# Side chain by side chain: a minibinder for a Penicillium Kp4 protein

The starting design was a 78-residue minibinder modelled with its β-strands against the loops of a killer toxin Kp4 domain-containing protein from Penicillium. All structures and outcomes here were computed rather than measured, so real binding may differ.

Target sequence: MRLTSLPFIASVIIASVAAKGINCEGSSECPFCHPQTSLKALQQACQAVPDNQQYYNGQHICCTACDAISDEEYSVCAFVQNTKGGAPGHSIKAAIQQIVDHKCGLCGSSPLYNNDVSEGELTVNVVDYTSCDEAICA

Starting binder: LKFEKVKKGKLEYYEAKDDKDNTYYFIGPYKDPDTGDYYVHANKYNKKTKSLITLLVEIKSPDELTEELMEKLIKKLN

Predicted starting complex, target first:
């Protein structure tokens, strides 16, 4: 009897397909930097990023100081996440402008590809102090 | 929701909490030095998920940051 050999298709667990677009999410510290540190100040720091320079996931690209919430210092940085091969500086600067236009006050993420942050995003977020207080990290 | 003015470091802001582990922060108003308009950051933080959602709101004067506005902004955050 030869009727049972259809292999089950392996269960493809497809994560929820609700694409996450541009957003203003970030660290719980983001509200507390903001009175002194603005997304426009970060954007200004990032203007010197070379258009053709490639940046890779997790690499801090451009930063500004988070004006002190306390005696501790924080930075606000731009970096890419979830990219397949990084992103060039012109795409990064355009994505920062999208966060500005979205009216995120400081922190947020803009999709770089397919309007879906899981396929590549530019993120602006509060991080522990970095030595990149000179605008460009790399 | 009860709005309370609180202080964290250099900041003074309004805070409200709901019964779903959300805390709402209203940071500002602060004057934009370029435009002369004021801005407020309306934030929703969930203690369970650690998620934060932020809206930037522009207002014409500090007096426009009222409990009525903050309740409206909470609706937009939800």
């Amino acid at each position: 009897m030869r009727l049972t050999s259809l292999p089950f298709i392996a269960s493809v667990i497809i994560a929820s397909v609700a694409a996450k677009g541009i957003n203003c999410e970030g660290s719980s510290e983001c509200p507390f930097c903001h009175p002194q540190t603005s997304l426009k100040a970060l954007q200004q720091a990032c203007q010197a990023v070379p258009d053709n320079q490639q940046y890779y996931n997790g690499q801090h690209i451009c930063c500004t100081a988070c004006d002190a919430i306390s005696d501790e210092e924080y930075s606000v940085c731009a970096f890419v996440q979830n990219t397949k091969g990084g992103a060039p500086g012109h795409s990064i600067k355009a994505a920062i402008q999208q966060i500005v236009d979205h009216k995120c006050g400081l922190c947020g993420s803009s999709p770089l590809y397919n309007n879906d942050v899981s396929e590549g995003e530019l993120t602006v977020n509060v991080v522990d102090y970095t030595s990149c207080d000179e605008a460009i990290c790399a | 929701l009860k709005f309370e003015k609180v202080k964290k470091g250099k900041l003074e802001y309004y805070e409200a909490k709901d019964d779903k582990d959300n805390t709402y922060y209203f940071i500002g108003p602060y004057k934009d030095p370029d435009t002369g308009d004021y801005y407020v950051h309306a934030n929703k933080y969930n203690k369970k998920t650690k998620s934060l959602i932020t809206l930037l709101v522009e207002i014409k004067s500090p007096d426009e940051l009222t409990e009525e506005l903050m309740e409206k902004l909470i609706k937009k955050l939800n």

The binder's Lys8, Leu11, Tyr13, Tyr25 and Ile27 gathered around the target's Phe32. Its fifth strand lay against target Ser28, Pro31, His34 and Gly105, and its sixth made a backbone hydrogen bond to target Lys103. Each trial altered the template, meaning the best design so far.

## Trial 1: I27K+Y30T

Binder Ile27 touched target Phe32, while binder Tyr30 rested on target Pro35. The pair of substitutions underperformed in silico, leaving no reliable pose. A charge beside Phe32 may have been costly, though it was not tested alone.

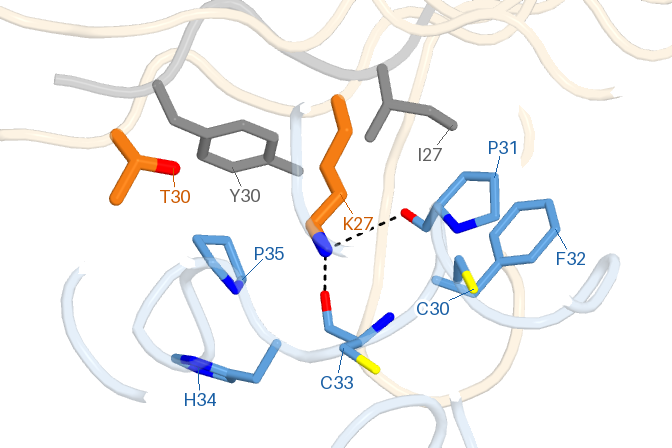
I27K+Y30T near target Phe32 and Pro35, with old side chains gray, new ones orange and target residues blue. Each close-up shows one of several predicted models, with close polar atoms joined by dashes; some don't hold up in repeat predictions, and the text doesn't count them.

## Trial 2: Y30V

Valine replaced the binder tyrosine that lay on target Pro35. Predicted binding was about unchanged, and the template stayed. The pose shifted and Val30 found no lasting partner, suggesting that the ring was dispensable.

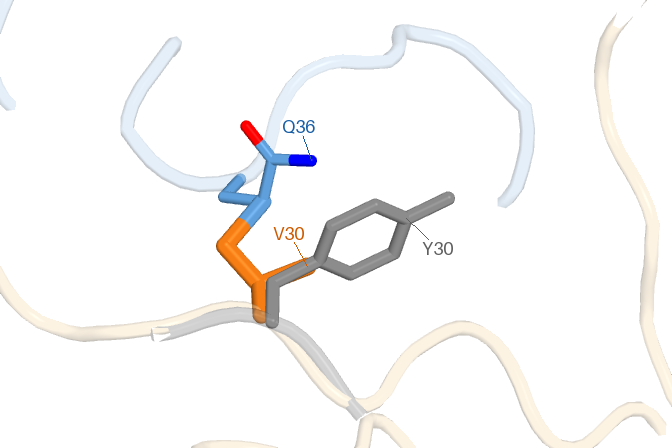
Y30V near target Gln36, with the old binder laid onto the new pose.

## Trial 3: Y13F+Y45D

The binder's Tyr13 and Tyr45 met target Phe32 and Ser28, respectively. The predicted effect was negative, and the binder's placement became uncertain. Phenylalanine removes only a hydroxyl, so trading the other ring for a short acid seems the likelier cause.

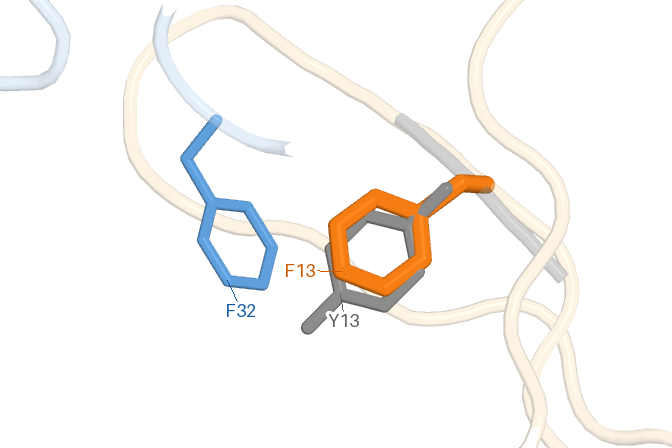
Y13F beside target Phe32, with the variant laid onto the template's pose.

## Trial 4: Y30S+L52V

Binder Tyr30 contacted target Pro35, and Leu52, on the binder's sixth strand, touched target Gly26 and Pro31. Together the substitutions were predicted to boost binding, and both entered the template.

Ser30 hydrogen-bonded to target His34. Val52 made a backbone hydrogen bond with target Gly26 and nestled against Ser27, Ser28 and Pro31. Elsewhere, binder Asp34 gained a salt bridge to target Lys40 and binder Ser51 a hydrogen bond to target Glu25, while binder Lys8 lost its salt bridge to target Glu29. Compact, strand-favoring valine may have let the backbones approach, but either substitution could explain the gain.

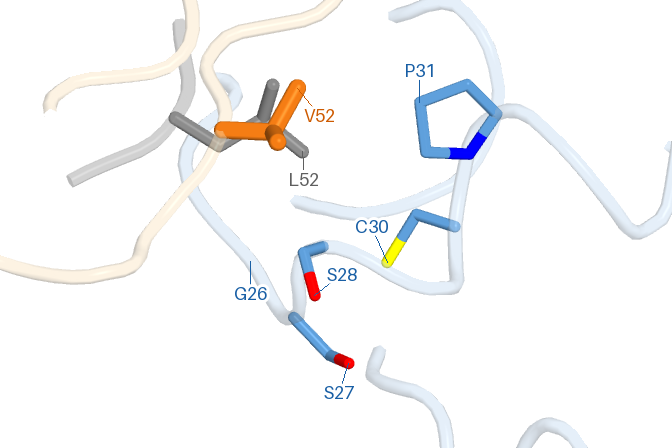
L52V beside target Gly26, Ser27, Ser28 and Pro31.

## Trial 5: Y13I+V52H

Binder Tyr13 had started beside target Phe32, and binder Val52 now bonded to the backbone of target Gly26. This variant underperformed badly in silico and could not be placed reliably. Histidine may have been too bulky for valine's niche, and the lost tyrosine could also have mattered.

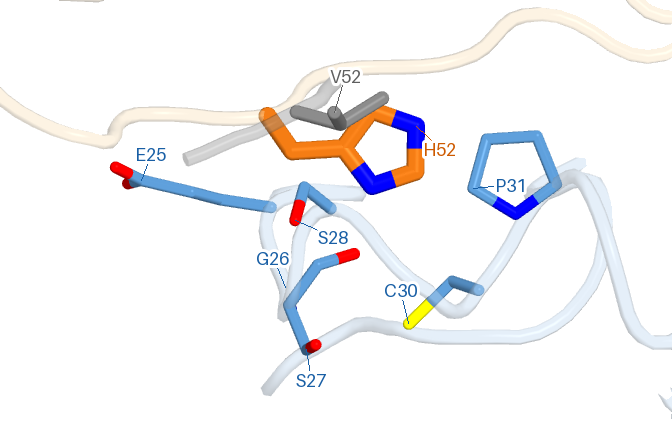
V52H near target Gly26 and Pro31, overlaid on the template's pose.

## Trial 6: L11M+T54V

Binder Leu11 touched target Phe32 and Ile69, while binder Thr54 made backbone hydrogen bonds with target Cys24 and Gly105. The predicted effect was strongly negative, with no dependable pose. Valine keeps threonine's shape but lacks its hydroxyl, hinting at a preference for polarity, although the methionine clouds that reading.

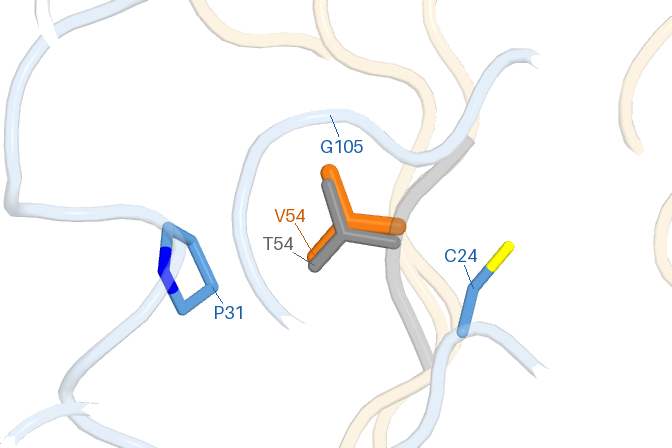
T54V among target Cys24, Pro31 and Gly105.

## Trial 7: T54K+L56K

Lysines replaced binder Thr54, beside target Cys24 and Gly105, and binder Leu56, whose backbone bonded to target Lys103. They were predicted to diminish binding sharply. No clear arrangement emerged, perhaps because long, positive side chains sat poorly near the target's own lysine.

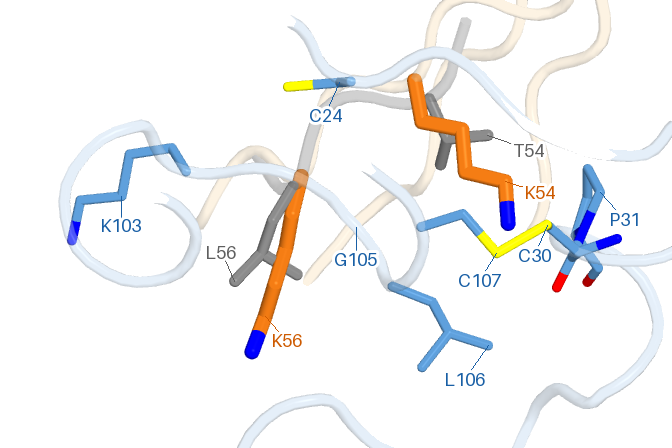
T54K+L56K near target Cys24, Lys103 and Gly105, overlaid on the template's pose.

## Trial 8: L11D+I53T

The binder's Leu11 lay against target Phe32 and Ile69, and its Ile53 against target Glu25. The variant underperformed in silico. Both substitutions removed hydrophobic surface, but without a trustworthy pose, contacts could not explain the result.

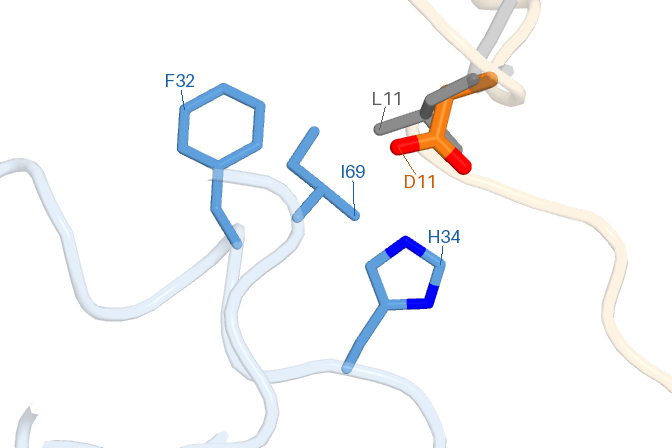
L11D near target Phe32, His34 and Ile69.

## Trial 9: V52L+I53T

Binder Val52, bonded to target Gly26, reverted to leucine, and its neighbor Ile53, touching target Glu25, became threonine. The predicted effect was heavily negative and the pose unresolved. Threonine 53 had now appeared in two losing variants, though leucine may also have undone valine's close fit.

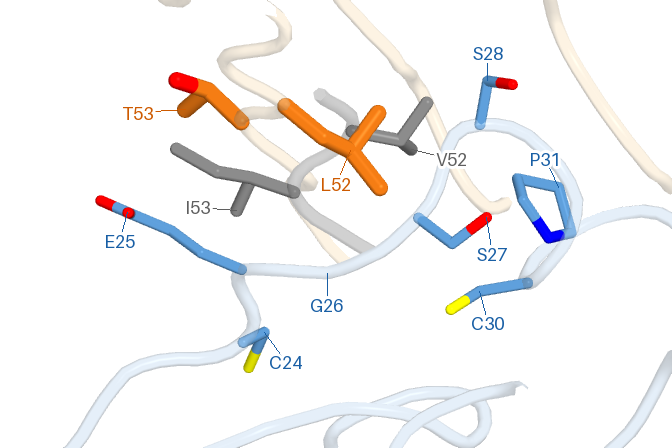
V52L+I53T beside target Glu25, Gly26 and Pro31.

## Trial 10: S30A+L56V

Binder Ser30 hydrogen-bonded to target His34, and binder Leu56 to the backbone of target Lys103. Changing both was predicted to diminish binding. Val56 kept the backbone bond and leaned on Lys103, but Ala30 had no stable contact, and the salt bridge to target Lys40 disappeared. Those lost polar links may account for the drop.

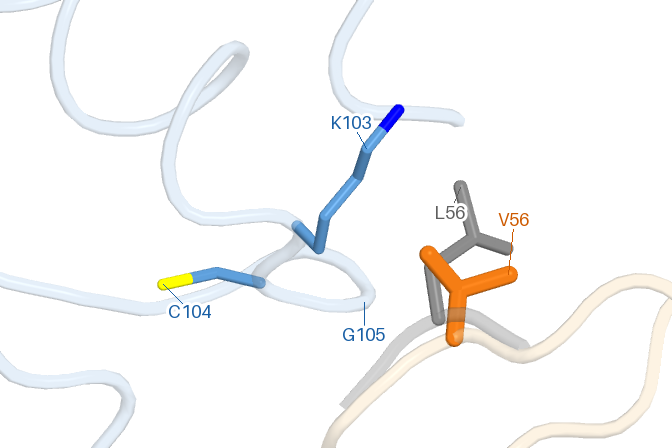
L56V beside target Lys103, Cys104 and Gly105.

## Trial 11: N43Q

Asn43, on the binder's fifth strand, sat against target Pro31. Glutamine underperformed by a wide margin in silico, giving no convincing pose. It carries the same amide one methylene farther out, so space here was probably tight.

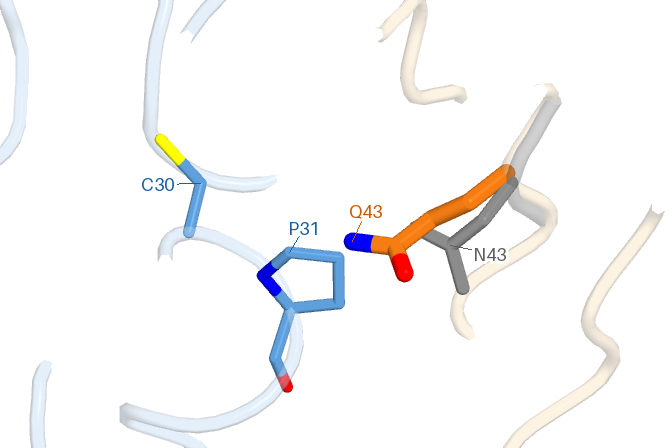
N43Q near target Cys30 and Pro31, overlaid on the template's pose.

## Trial 12: L55M+L56A

Binder Leu55 touched target Cys24, and binder Leu56 held the backbone of target Lys103. For this pair, the predicted effect was negative. Ala56 retained the backbone bond, but Met55 only grazed target Lys103 and Gly105, and links to target Lys40 and Glu25 were lost. The leucines may have helped seat the strand.

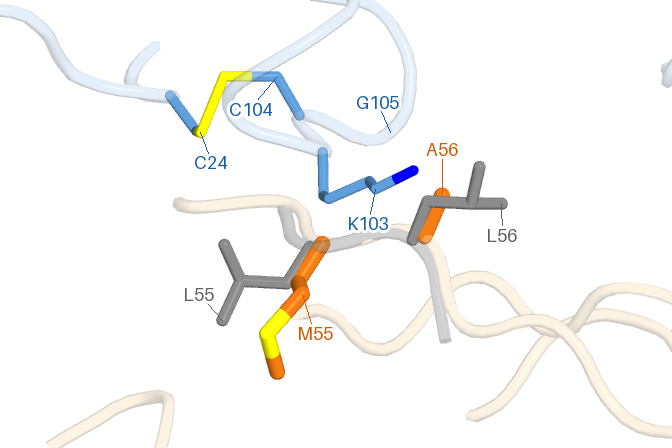
L55M+L56A near target Cys24, Lys103 and Gly105.

## Trial 13: T54Q

Binder Thr54 bonded through its backbone to target Cys24 and Gly105. Glutamine far outperformed it in silico and joined the template.

Gln54 gave up the Gly105 bond but kept the one to Cys24, lay against target Cys30 and hydrogen-bonded to the backbone of target Cys107. Binder Leu56 also gained contact with Gly105. The longer, neutral amide apparently reached a backbone group beyond threonine's range.

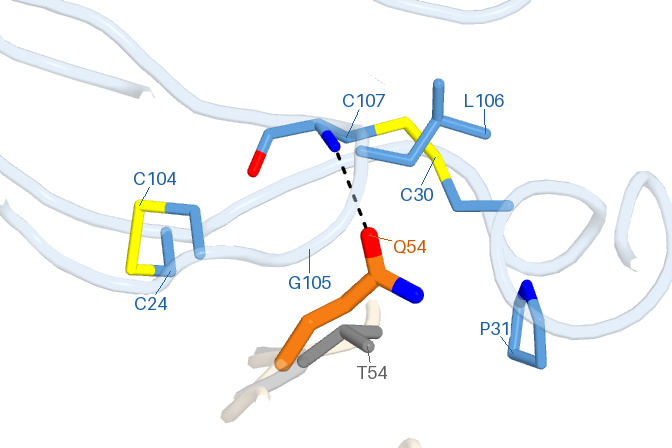
T54Q among target Cys24, Cys30 and Cys107.

## Trial 14: K50N+L56T

Binder Lys50 only brushed target Ser28, whereas binder Leu56 rested on target Lys103 and Gly105. The substitutions were predicted to diminish binding greatly. Asn50 remained peripheral, and Thr56 added hydrogen bonds to the backbones of Lys103 and Gly105. These may not have repaid the loss of leucine's nonpolar surface, since polar groups must shed water to pair up.

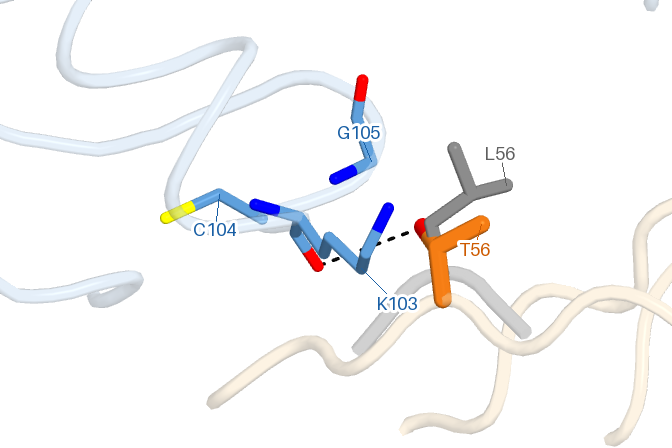
L56T beside target Lys103, Cys104 and Gly105.

## Trial 15: Y25V+H41S

Binder Tyr25 covered target Pro31 and Phe32, and binder His41 met target Gly105. Shrinking both had a strongly negative predicted effect. Val25 made no consistent contact, Ser41 merely skimmed target Pro35, and binder Gln54 bonded to target Leu106 instead of Cys107. The rings probably filled space that smaller residues could not.

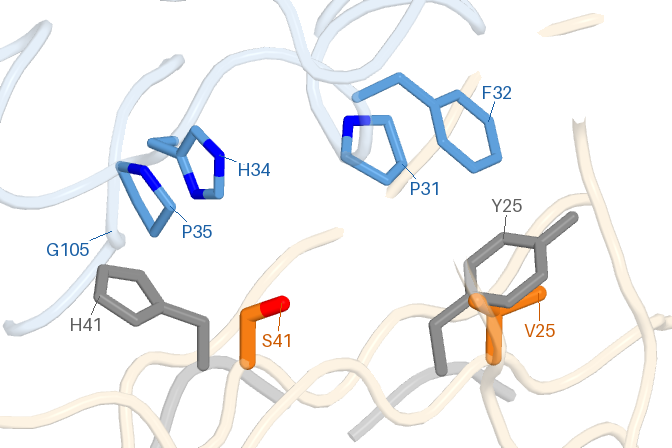
Y25V+H41S near target Pro31, Phe32, Pro35 and Gly105.

## Trial 16: S51T+Q54A

Binder Ser51 lightly touched target Gly26, while binder Gln54 reached target Cys30 and Cys107. In silico, the variant underperformed severely. Thr51 stayed marginal, and Ala54 kept only the backbone bond to target Cys24, pointing to the missing glutamine as the likelier cause.

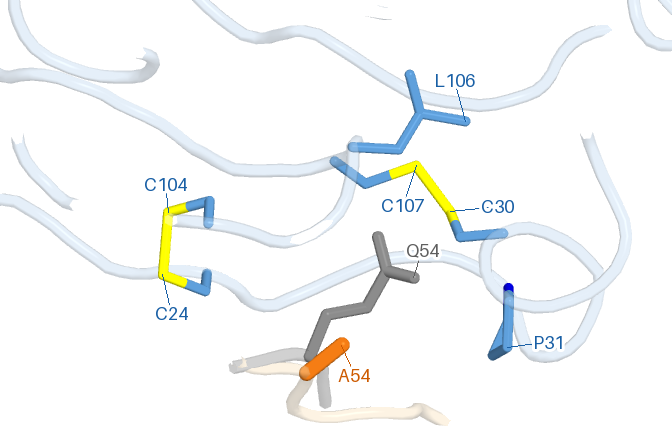
Q54A among target Cys24, Cys30 and Cys107.

## Trial 17: Q54D

Aspartate alone replaced the binder glutamine that contacted target Cys24, Cys30 and Cys107. It was predicted to diminish binding. Asp54 bonded to the backbones of target Cys24, Gly105 and Leu106 but lost Cys30 and Cys107. A shorter, charged side chain seemed a poorer match than an amide able to donate hydrogen bonds.

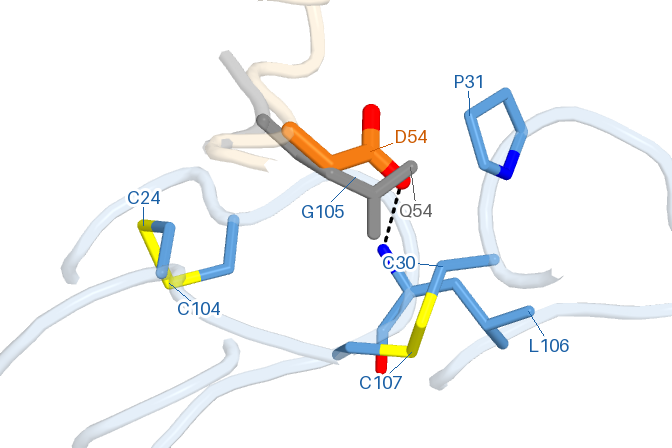
Q54D near target Cys24, Gly105, Leu106 and Cys107.

## Trial 18: L11D+I27F

In the current template, binder Leu11 touched target Ile69, and binder Ile27 touched target His34. This combination outperformed the template in silico, and both substitutions were kept.

Phe27 spread across target Pro31, Phe32 and Ile69, while Asp11 hydrogen-bonded to His34 and still met Ile69. Binder Asp32 gained a hydrogen bond to target Gln36, and binder Tyr13 left Phe32. The new ring plausibly covered the hydrophobic patch while aspartate satisfied the histidine. L11D had lost alongside I53T, so its value may depend on context.

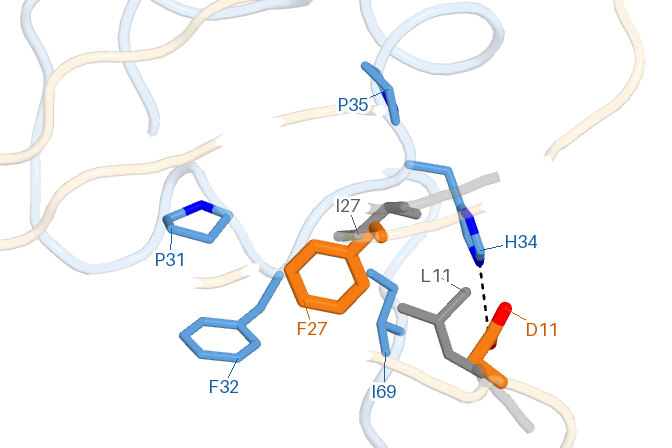
L11D+I27F near target Pro31, Phe32, His34 and Ile69.

## The resulting design

The best design carried L11D+I27F+Y30S+L52V+T54Q. It far outperformed the start in silico, with a confidently predicted interface.

Final binder: LKFEKVKKGKDEYYEAKDDKDNTYYFFGPSKDPDTGDYYVHANKYNKKTKSVIQLLVEIKSPDELTEELMEKLIKKLN

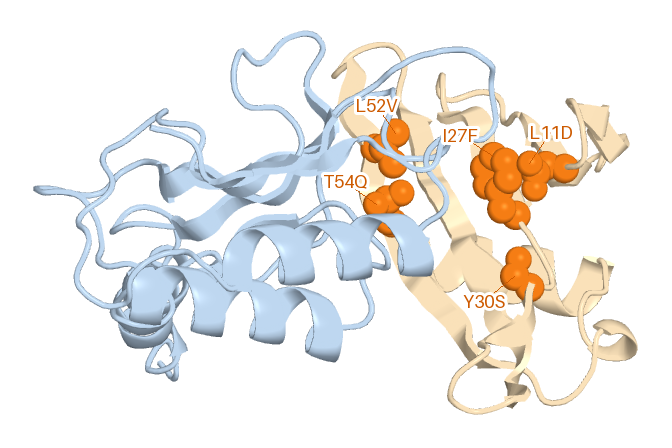
The final complex, with the target pale blue, the binder pale orange and side chains that differ from the start as orange spheres.

## What this target wants

The predictions favored a binder strand whose positions 52, 54 and 56 made backbone hydrogen bonds to target Gly26, Cys24 and Lys103. Compact valine suited 52, a long neutral amide suited 54, and leucine suited 56. Glutamine at 54 had the clearest support, having been tested alone.

On the neighboring strands, they favored aromatic rings at binder positions 25 and 27 over target Pro31 and Phe32, histidine at 41 and short asparagine at 43. Acidic binder residues at 11, 32 and 34 supplied polar partners for target His34, Gln36 and Lys40. Position 30 did not need a ring.

The predictions argued against lengthening binder Asn43 or putting aspartate at 54. Less certainly, because the substitutions came in pairs, they disfavored bulk at 52, threonine at 53, lysine at 27, 54 or 56, and smaller side chains at 25, 41, 54 or 56.